Shaping a nanobody against a thioredoxin family protein

A lysine projects from a helix of our target, offering a binder both a positive charge and a long hydrocarbon stem. The target is a thioredoxin family protein from Chloroflexota, possibly a single domain of it, and the binder is a nanobody. All structures here are modelled, so every effect on binding is a prediction, never a measurement.

The target sequence: MTGKDRLKIDLLYFEGCPSWQEALSNLKTALLRKGVAAEIRPIRVEDEAQAAALRFNGSPSFQIDGRDWWPEERQGYPLCCRVYPTQAGLRGAPGVEMLQAKLDEILL

The starting nanobody: QVQLQESGGGLVQAGGSLRLSCAASGNISSIDTYGWYRQAPGKEREFVAAISWSGSTYYADSVKGRFTISRDNAKNTVYLQMNSLKPEDTAVYYCASDLLDYWGQGTQVTVSS

Modelled complex:
Amino acid sequence: MTGKDRLKIDLLYFEGCPSWQEALSNLKTALLRKGVAAEIRPIRVEDEAQAAALRFNGSPSFQIDGRDWWPEERQGYPLCCRVYPTQAGLRGAPGVEMLQAKLDEILL
Amino acid sequence: QVQLQESGGGLVQAGGSLRLSCAASGNISSIDTYGWYRQAPGKEREFVAAISWSGSTYYADSVKGRFTISRDNAKNTVYLQMNSLKPEDTAVYYCASDLLDYWGQGTQVTVSS
């Protein structure tokens, strides 16, 4: 992979879940620490039809090319908050280290 | 458009200290995290330190305990306090915005033994 291509990251969120701003900040920090150039596209998910079309796994979620960074098997796509198992416990946003580890996987 | 301007580099003896500054101007309201990188001759540019909008700080292992990153949001300026400098810290130091969209021109730090 050339270092000139910017990674295109979709941040899917539902306004009723307040952690998406923390998730955005954590992602920016992880990208900077990893030296990864990126374009972040916030996508506000407003209804269940849109959630299903985007395969939205709860707010916030990160996708590249329509693929969720932590894939889940789901029977539906409700507008809800997502819970992440961080080192500090269950949180509404992934931590910087979780995001760095995922970036390492994506860039391989 | 964003401009980042580093200052404070120079020549210093090993064990000495320098403080680098990075002044940010332009359309900076969307920038949450700033970082310092460095590049020695013949080496890849490497991460040194980062500071988020909330004040959380991150450091490369090689500089932990010796370097301190800070920011003054009123002045839109990020600082890197470098203590206990070693010859291996010799490099051009660059300030960078998150997403790596914008970079300063760099400031030379030379540490003599």
């Amino acid at each position: 992979m050339t270092g000139k291509d910017r990674l295109k990251i979709d941040l899917l969120y539902f306004e009723g879940c307040p952690s998406w701003q923390e998730a955005l900040s954590n992602l920016k920090t992880a990208l900077l620490r990893k030296g990864v150039a990126a374009e972040i596209r916030p996508i506000r998910v407003e209804d269940e039809a849109q959630a299903a079309a985007l395969r939205f796994n709860g707010s916030p979620s990160f996708q590249i090319d329509g693929r969720d960074w932590w894939p889940e098997e789901r029977q539906g796509y409700p507008l809800c908050c997502r819970v992440y198992p961080t080192q500090a416990g269950l949180r509404g946003a992934p931590g910087v280290e979780m995001l760095q580890a995922k970036l390492d996987e994506i860039l391989l | 458009q964003v401009q980042l301007q580093e200052s404070g580099g120079g020549l210093v003896q090993a064990g000495g200290s320098l403080r680098l500054s990075c002044a940010a101007s332009g359309n900076i309201s969307s920038i949450d995290t700033y970082g310092w990188y460095r590049q020695a001759p013949g080496k890849e540019r490497e991460f040194v330190a980062a500071i988020s909008w909330s004040g959380s700080t991150y450091y490369a292992d090689s500089v932990k305990g010796r370097f301190t990153i800070s920011r003054d949001n009123a002045k839109n300026t990020v600082y890197l306090q470098m203590n206990s400098l070693k010859p291996e810290d010799t490099a051009v130091y660059y300030c960078a915005s998150d997403l790596l969209d914008y970079w300063g021109q760099g400031t030379q730090v030379t540490v003599s033994s």

Numbering runs sequentially along each chain, with no antibody scheme. Our lysine is the target's K28, on a helix it shares with S25, T29, L32 and R33. The nanobody meets this helix and its surroundings with all three CDR loops and with framework residues Y37 and F47. In each round, a script makes substitutions in the best design so far, the parent, and we compare the two.

Round 1. We begin in the nanobody's CDR3 with L99→G and D101→E. L99 rests against target I40 and hydrogen-bonds through its backbone to target R6, which also forms a salt bridge with D101. The pair is predicted to be severely damaging, and no reliable binding pose emerges. Glycine removes a hydrophobic side chain and loosens the loop, while glutamate moves the charge outward. Either could be responsible.

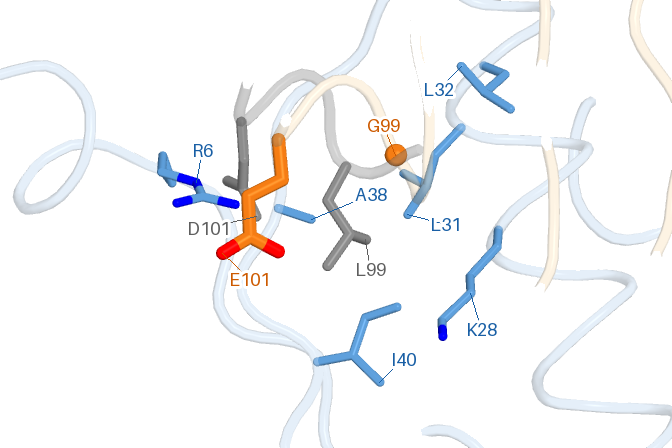
L99→G and D101→E near target R6 and I40, with old side chains gray, new ones orange and target residues blue. These views use one predicted model apiece and draw its polar contacts as dashes; the text counts only contacts that most of the models share.

Round 2. Next come G35→N in CDR1 and S97→R in CDR3, where both original residues only graze target L32. The predicted damage is heavy, leaving the placement of the nanobody uncertain. Larger polar groups may be hard to accommodate beside a leucine.

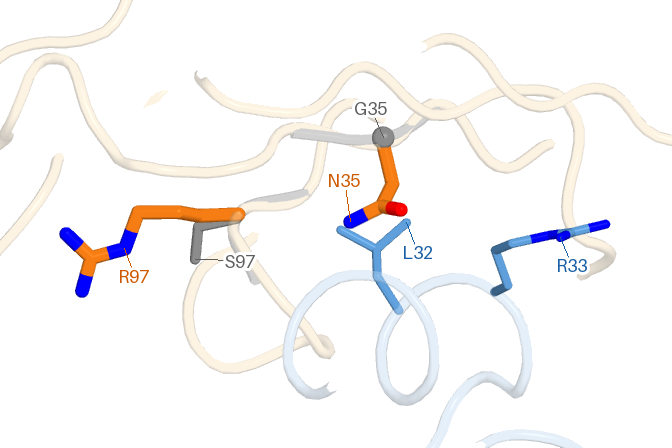
G35→N and S97→R, overlaid on the parent's pose, near target L32 and R33.

Round 3. L99→F and L100→F change neighboring CDR3 leucines, the first touching target I40 and the second lying along target G35, V36 and A37. This is predicted to be very damaging, with no dependable pose. Phenylalanine is still hydrophobic, so the bulk or flatness of one or both rings is the likelier problem.

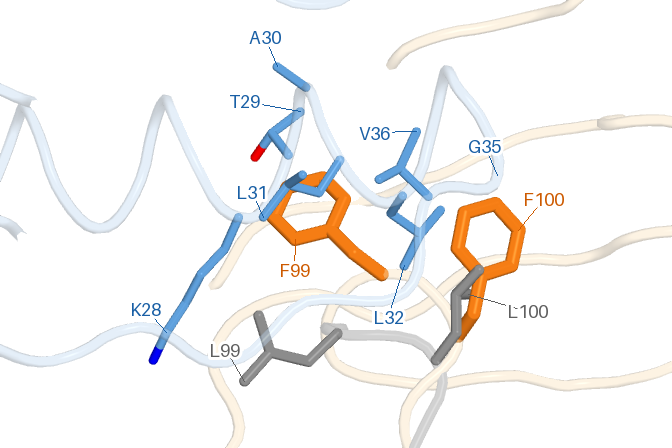
L99→F and L100→F, overlaid on the parent's pose, near target L31, L32, G35 and V36.

Round 4. Y58→T replaces a CDR2 tyrosine that lies against target T29, R33 and V96, and D101→N replaces the salt-bridge partner of target R6. The combination is predicted to be damaging, and the model cannot settle on a complex. Losing the ring's broad surface, the negative charge, or both could explain it.

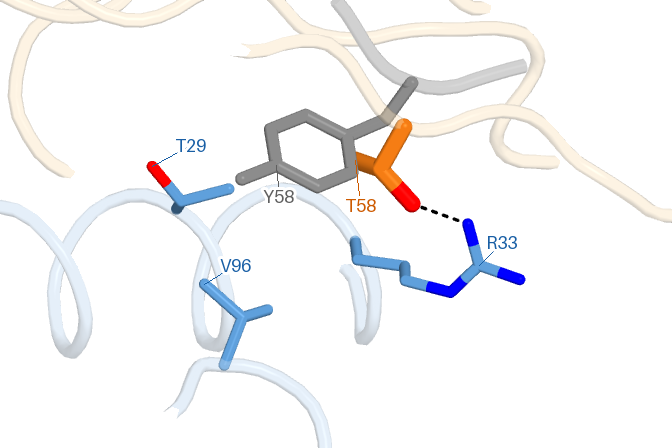
Y58→T beside target T29, R33 and V96.

Round 5. Y58→S alters the same contact with target T29, R33 and V96, while L100→H alters the leucine on the target's G35–A37 loop. Together they are predicted to be highly damaging, and no convincing pose remains. Serine covers little surface and histidine is more polar than leucine, so two patches may suffer at once.

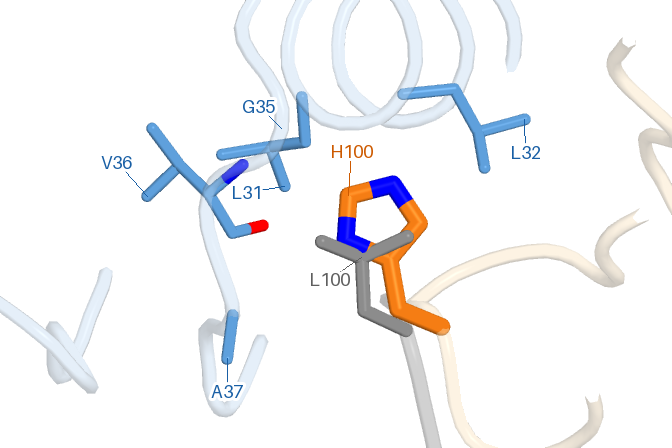
L100→H beside target G35, V36 and A37.

Round 6. Y34→F changes a CDR1 residue that just brushes target L32, and L99→V changes the leucine on target I40. Conservative as they look, they are predicted to be strongly damaging, with no trustworthy pose. Valine may be too short, though the missing tyrosine hydroxyl could also matter.

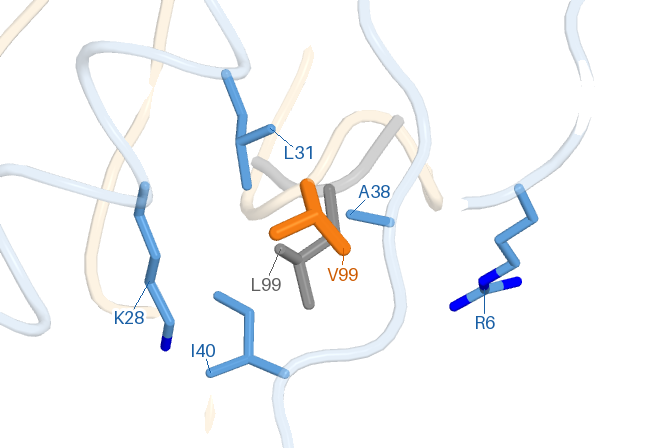
L99→V near target L31, A38 and I40.

Round 7. Now L99→F joins D101→E, at the two CDR3 residues that bond to target R6. The prediction is again severe damage and an unresolved complex. Hydrophobicity and charge are both preserved, which suggests that this corner also depends on side-chain dimensions.

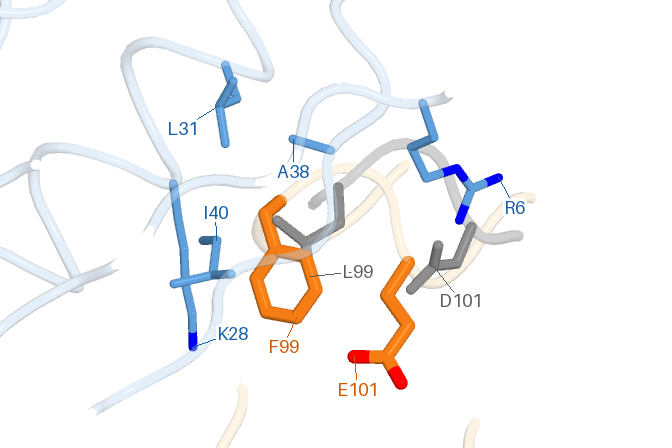
L99→F and D101→E near target R6 and I40.

Round 8. Y58→H changes the ring on target T29, R33 and V96, and D98→G changes a CDR3 aspartate that leans on target K28. The variant is predicted to be very damaging and cannot be placed reliably. Histidine offers a smaller ring, and glycine gives up an acid beside the lysine, both plausible costs.

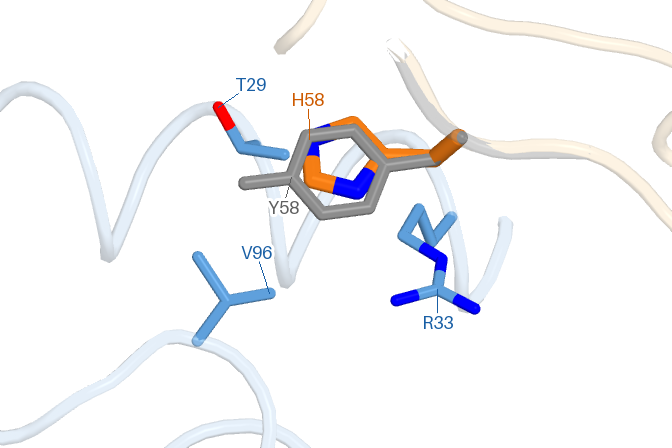
Y58→H, overlaid on the parent's pose, with target T29, R33 and V96.

Round 9. D32→P replaces a CDR1 aspartate that touches target K28 and forms a salt bridge with it. Alongside comes L99→F, at the contact with target I40. The pair is predicted to be deeply damaging, yielding no credible pose. Proline removes the charge and constrains the backbone, but F99 has appeared in other losses and may be enough by itself.

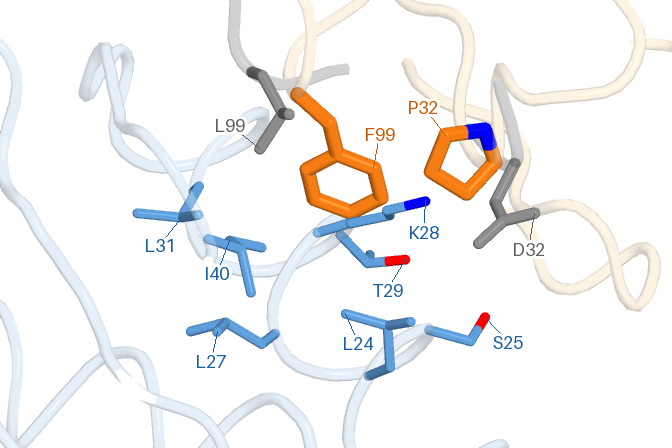
D32→P and L99→F, overlaid on the parent's pose, near target S25, K28 and I40.

Round 10. We combine G35→F, at the glycine skimming target L32, with Y58→H, over target T29, R33 and V96. Heavy damage is predicted, and the binding mode is uncertain. A ring may simply not fit where glycine was, although H58 remains a suspect too.

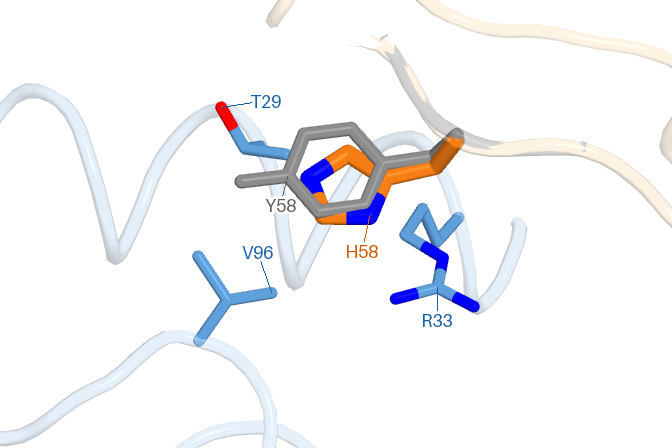
Y58→H, overlaid on the parent's pose, beside target T29, R33 and V96.

Round 11. D32→H replaces the salt-bridge partner of target K28, and A96→V enlarges a CDR3 alanine that scarcely reaches target L32. This pair is predicted to be advantageous and becomes the parent. H32 lies against target L24, S25 and K28 and hydrogen-bonds to the lysine, while the nanobody's V96 now packs against target L32. Its Y37 stops packing on that leucine, and its L100 leaves target A37. Added surface probably outweighs these losses and the lost salt bridge, but we cannot divide the credit.

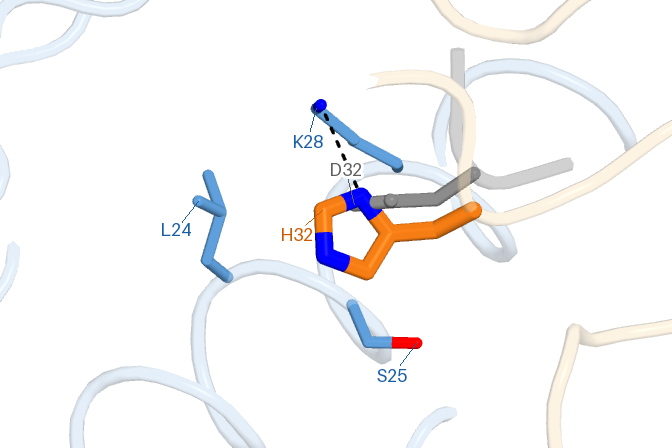
D32→H beside target L24, S25 and K28.

Round 12. S52→F changes a CDR2 serine that lightly touches target T29, and L99→H changes the leucine against target I40. The result is predicted to be severely damaging, without a dependable pose. Histidine may suit the hydrophobic patch poorly, or phenylalanine may crowd the helix.

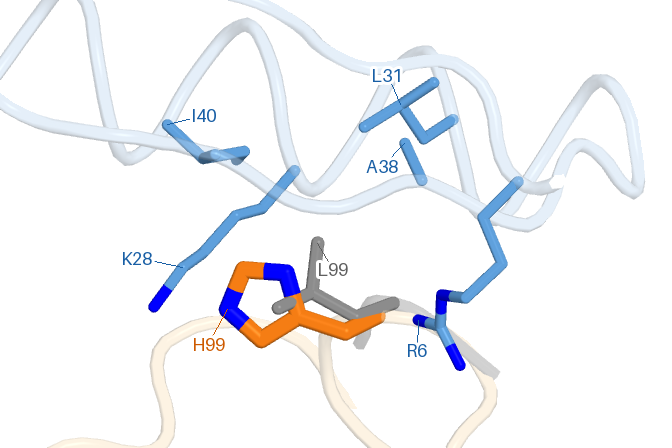
L99→H, overlaid on the parent's pose, near target L31, A38 and I40.

Round 13. G35→E puts an acid at the glycine grazing target L32, and Y58→L replaces the ring on target T29, R33 and V96. These are predicted to be highly damaging, and the complex is left undefined. Burying a charge beside leucine could be costly, as could losing the tyrosine's flat face.

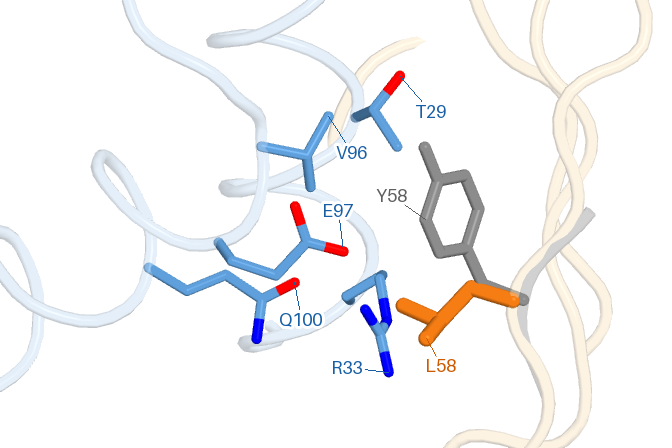
Y58→L, overlaid on the parent's pose, near target T29, R33 and V96.

Round 14. Both substitutions fall in CDR1: H32→D and T33→V. H32 contacts target L24, S25 and K28, while T33 hydrogen-bonds to target T29 and touches T29 and L32. The change is predicted to be advantageous, and we carry both forward. The restored D32 now hydrogen-bonds to target S25, and V33 rests on target K28 and T29. The nanobody's D98 gains a salt bridge to K28 as its S30 loses a backbone hydrogen bond there. The lysine may be better served this way, with valine along its stem and an acid at its tip.

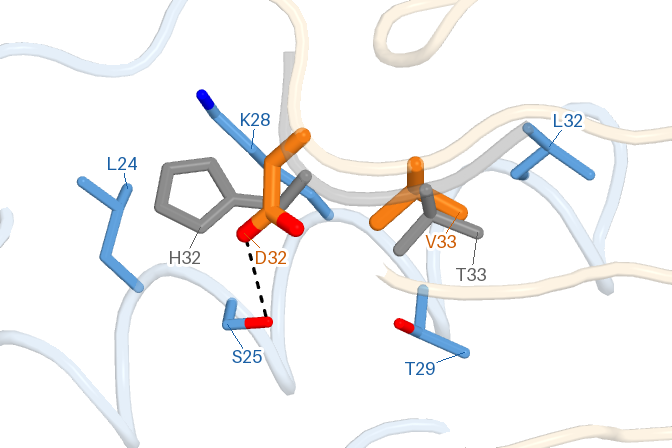
H32→D and T33→V near target S25, K28 and T29.

Round 15. Y34→K in CDR1 accompanies Y59→F in CDR2, at tyrosines that barely reach target L32 and R33, respectively. The pair is predicted to be very damaging. Both new residues remain marginal, and the nanobody's D32 even gains contact with target K28. The contacts do not explain this loss.

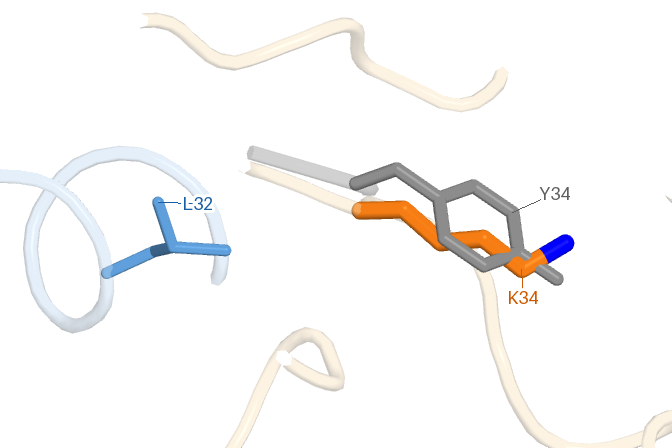
Y34→K near target L32.

Round 16. V33→N changes the valine on target K28 and T29, and L99→P changes the leucine linking target R6 and I40. Predicted damage is large. N33 hydrogen-bonds to target T29 and the backbone of S25, and the nanobody's W53 also bonds to S25, while its D32 trades that serine for a salt bridge to K28. P99 touches target K28, L31 and L32, but loses both R6 and I40. The new polar bonds seem unable to make up for that loss.

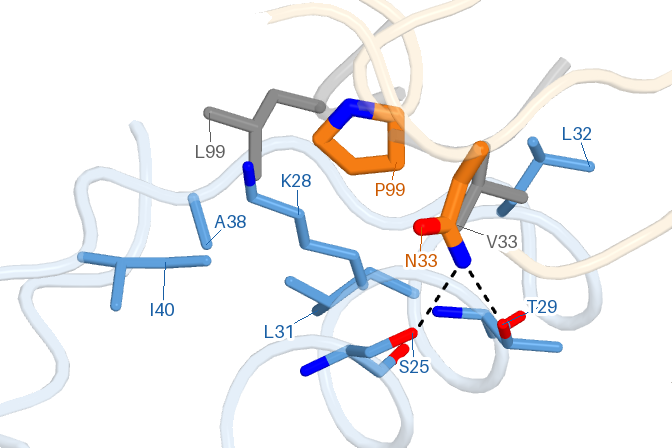
V33→N and L99→P near target S25, K28, T29 and I40.

Round 17. Y58→F trims the hydroxyl from the ring on target T29, R33 and V96, and L99→V shortens the residue meeting target R6 and I40. This is predicted to be strongly damaging. F58 keeps all its neighbors, whereas V99 loses both partners and touches target K28 and L31 instead. The nanobody's D32 again shifts from target S25 to K28. The contacts point toward position 99, though the hydroxyl is not tested alone.

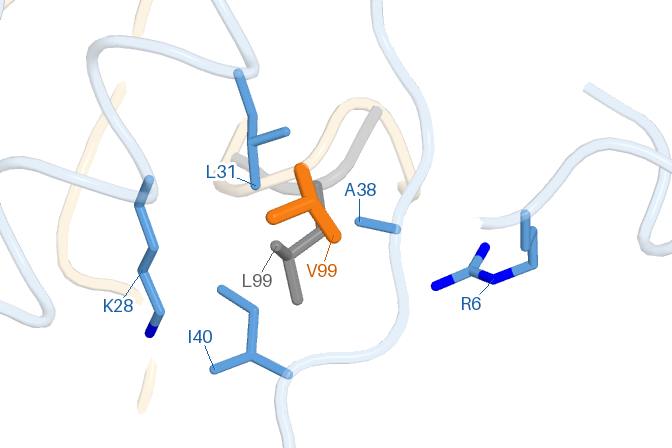
L99→V near target R6, K28, L31 and I40.

Round 18. Y34→L replaces the tyrosine brushing target L32, and D98→R replaces the aspartate now salt-bridged to target K28. The prediction is severe damage, with no reliable pose. Arginine would face a like charge, making repulsion a likely cause, but every variant at position 34 has also lost.

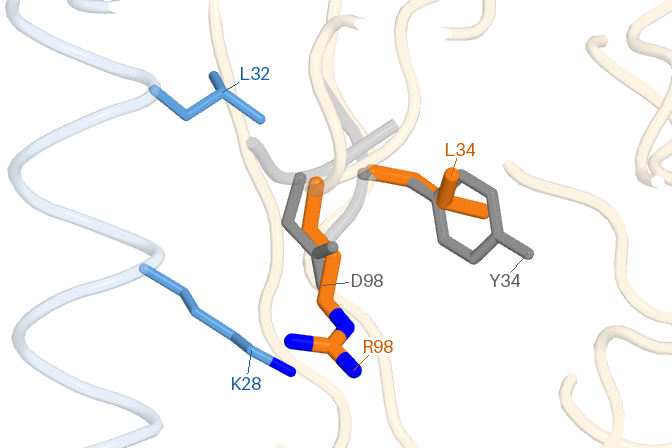
Y34→L and D98→R, overlaid on the parent's pose, near target K28 and L32.

Round 19. S52→K lengthens a CDR2 serine that now just grazes target S25, and D98→E lengthens the acid paired with target K28. The two are predicted to be advantageous and are kept. K52 lies against target S25 and hydrogen-bonds to N26, and E98 preserves both the packing and the salt bridge with K28. The nanobody's V33 loses touch with target T29. Lysine's reach may add a useful polar contact, though glutamate could share the credit.

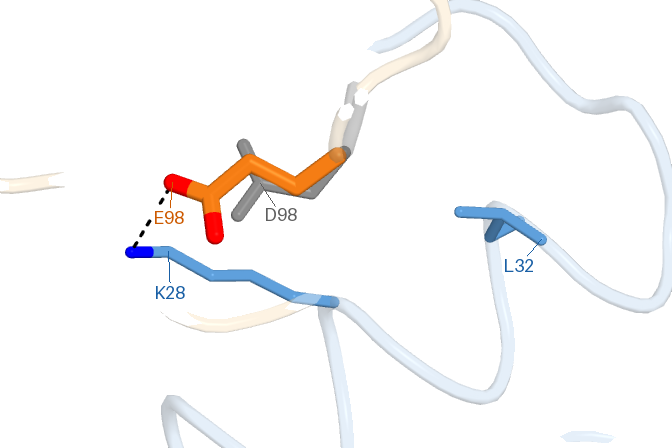
D98→E beside target K28 and L32.

That design is the best overall, carrying T33→V, S52→K, A96→V and D98→E. It is predicted to be far better than the start, and its interface is modelled with confidence.

The final nanobody: QVQLQESGGGLVQAGGSLRLSCAASGNISSIDVYGWYRQAPGKEREFVAAIKWSGSTYYADSVKGRFTISRDNAKNTVYLQMNSLKPEDTAVYYCVSELLDYWGQGTQVTVSS

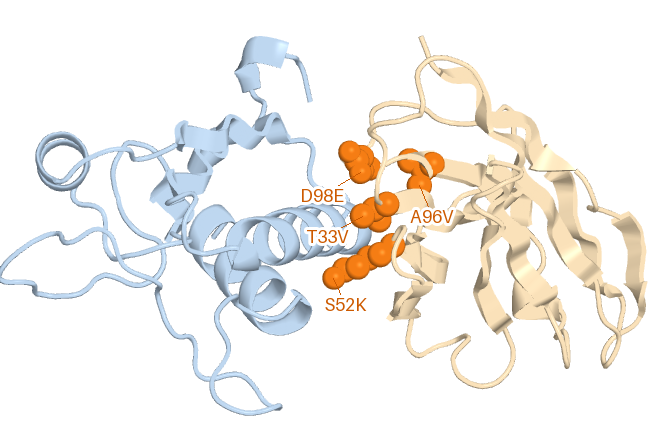
The final complex, with the target pale blue, the nanobody pale orange and side chains that differ from the start as orange spheres.

So what does this target want? Substitutions always came in pairs, so preferences at single positions are inferences. The predictions favor hydrophobic cover for target L32, supplied by the nanobody's F47, V96 and L100, with its Y37 hydrogen-bonding to the nearby backbone. They favor an acid at nanobody position 98 for target K28, and polar side chains, D32 and K52, that reach target S25 and N26. At the edges, they favor keeping the nanobody's Y58 over target T29, R33 and V96, its L99 on target I40, and its D101 paired with target R6.

The predictions argue against enlarging the nanobody's G35, replacing its Y34 or Y58, and removing or reversing the charge at position 98. They also discourage altering the CDR3 stretch of L99, L100 and D101, where even variants with chemically similar replacements fare poorly.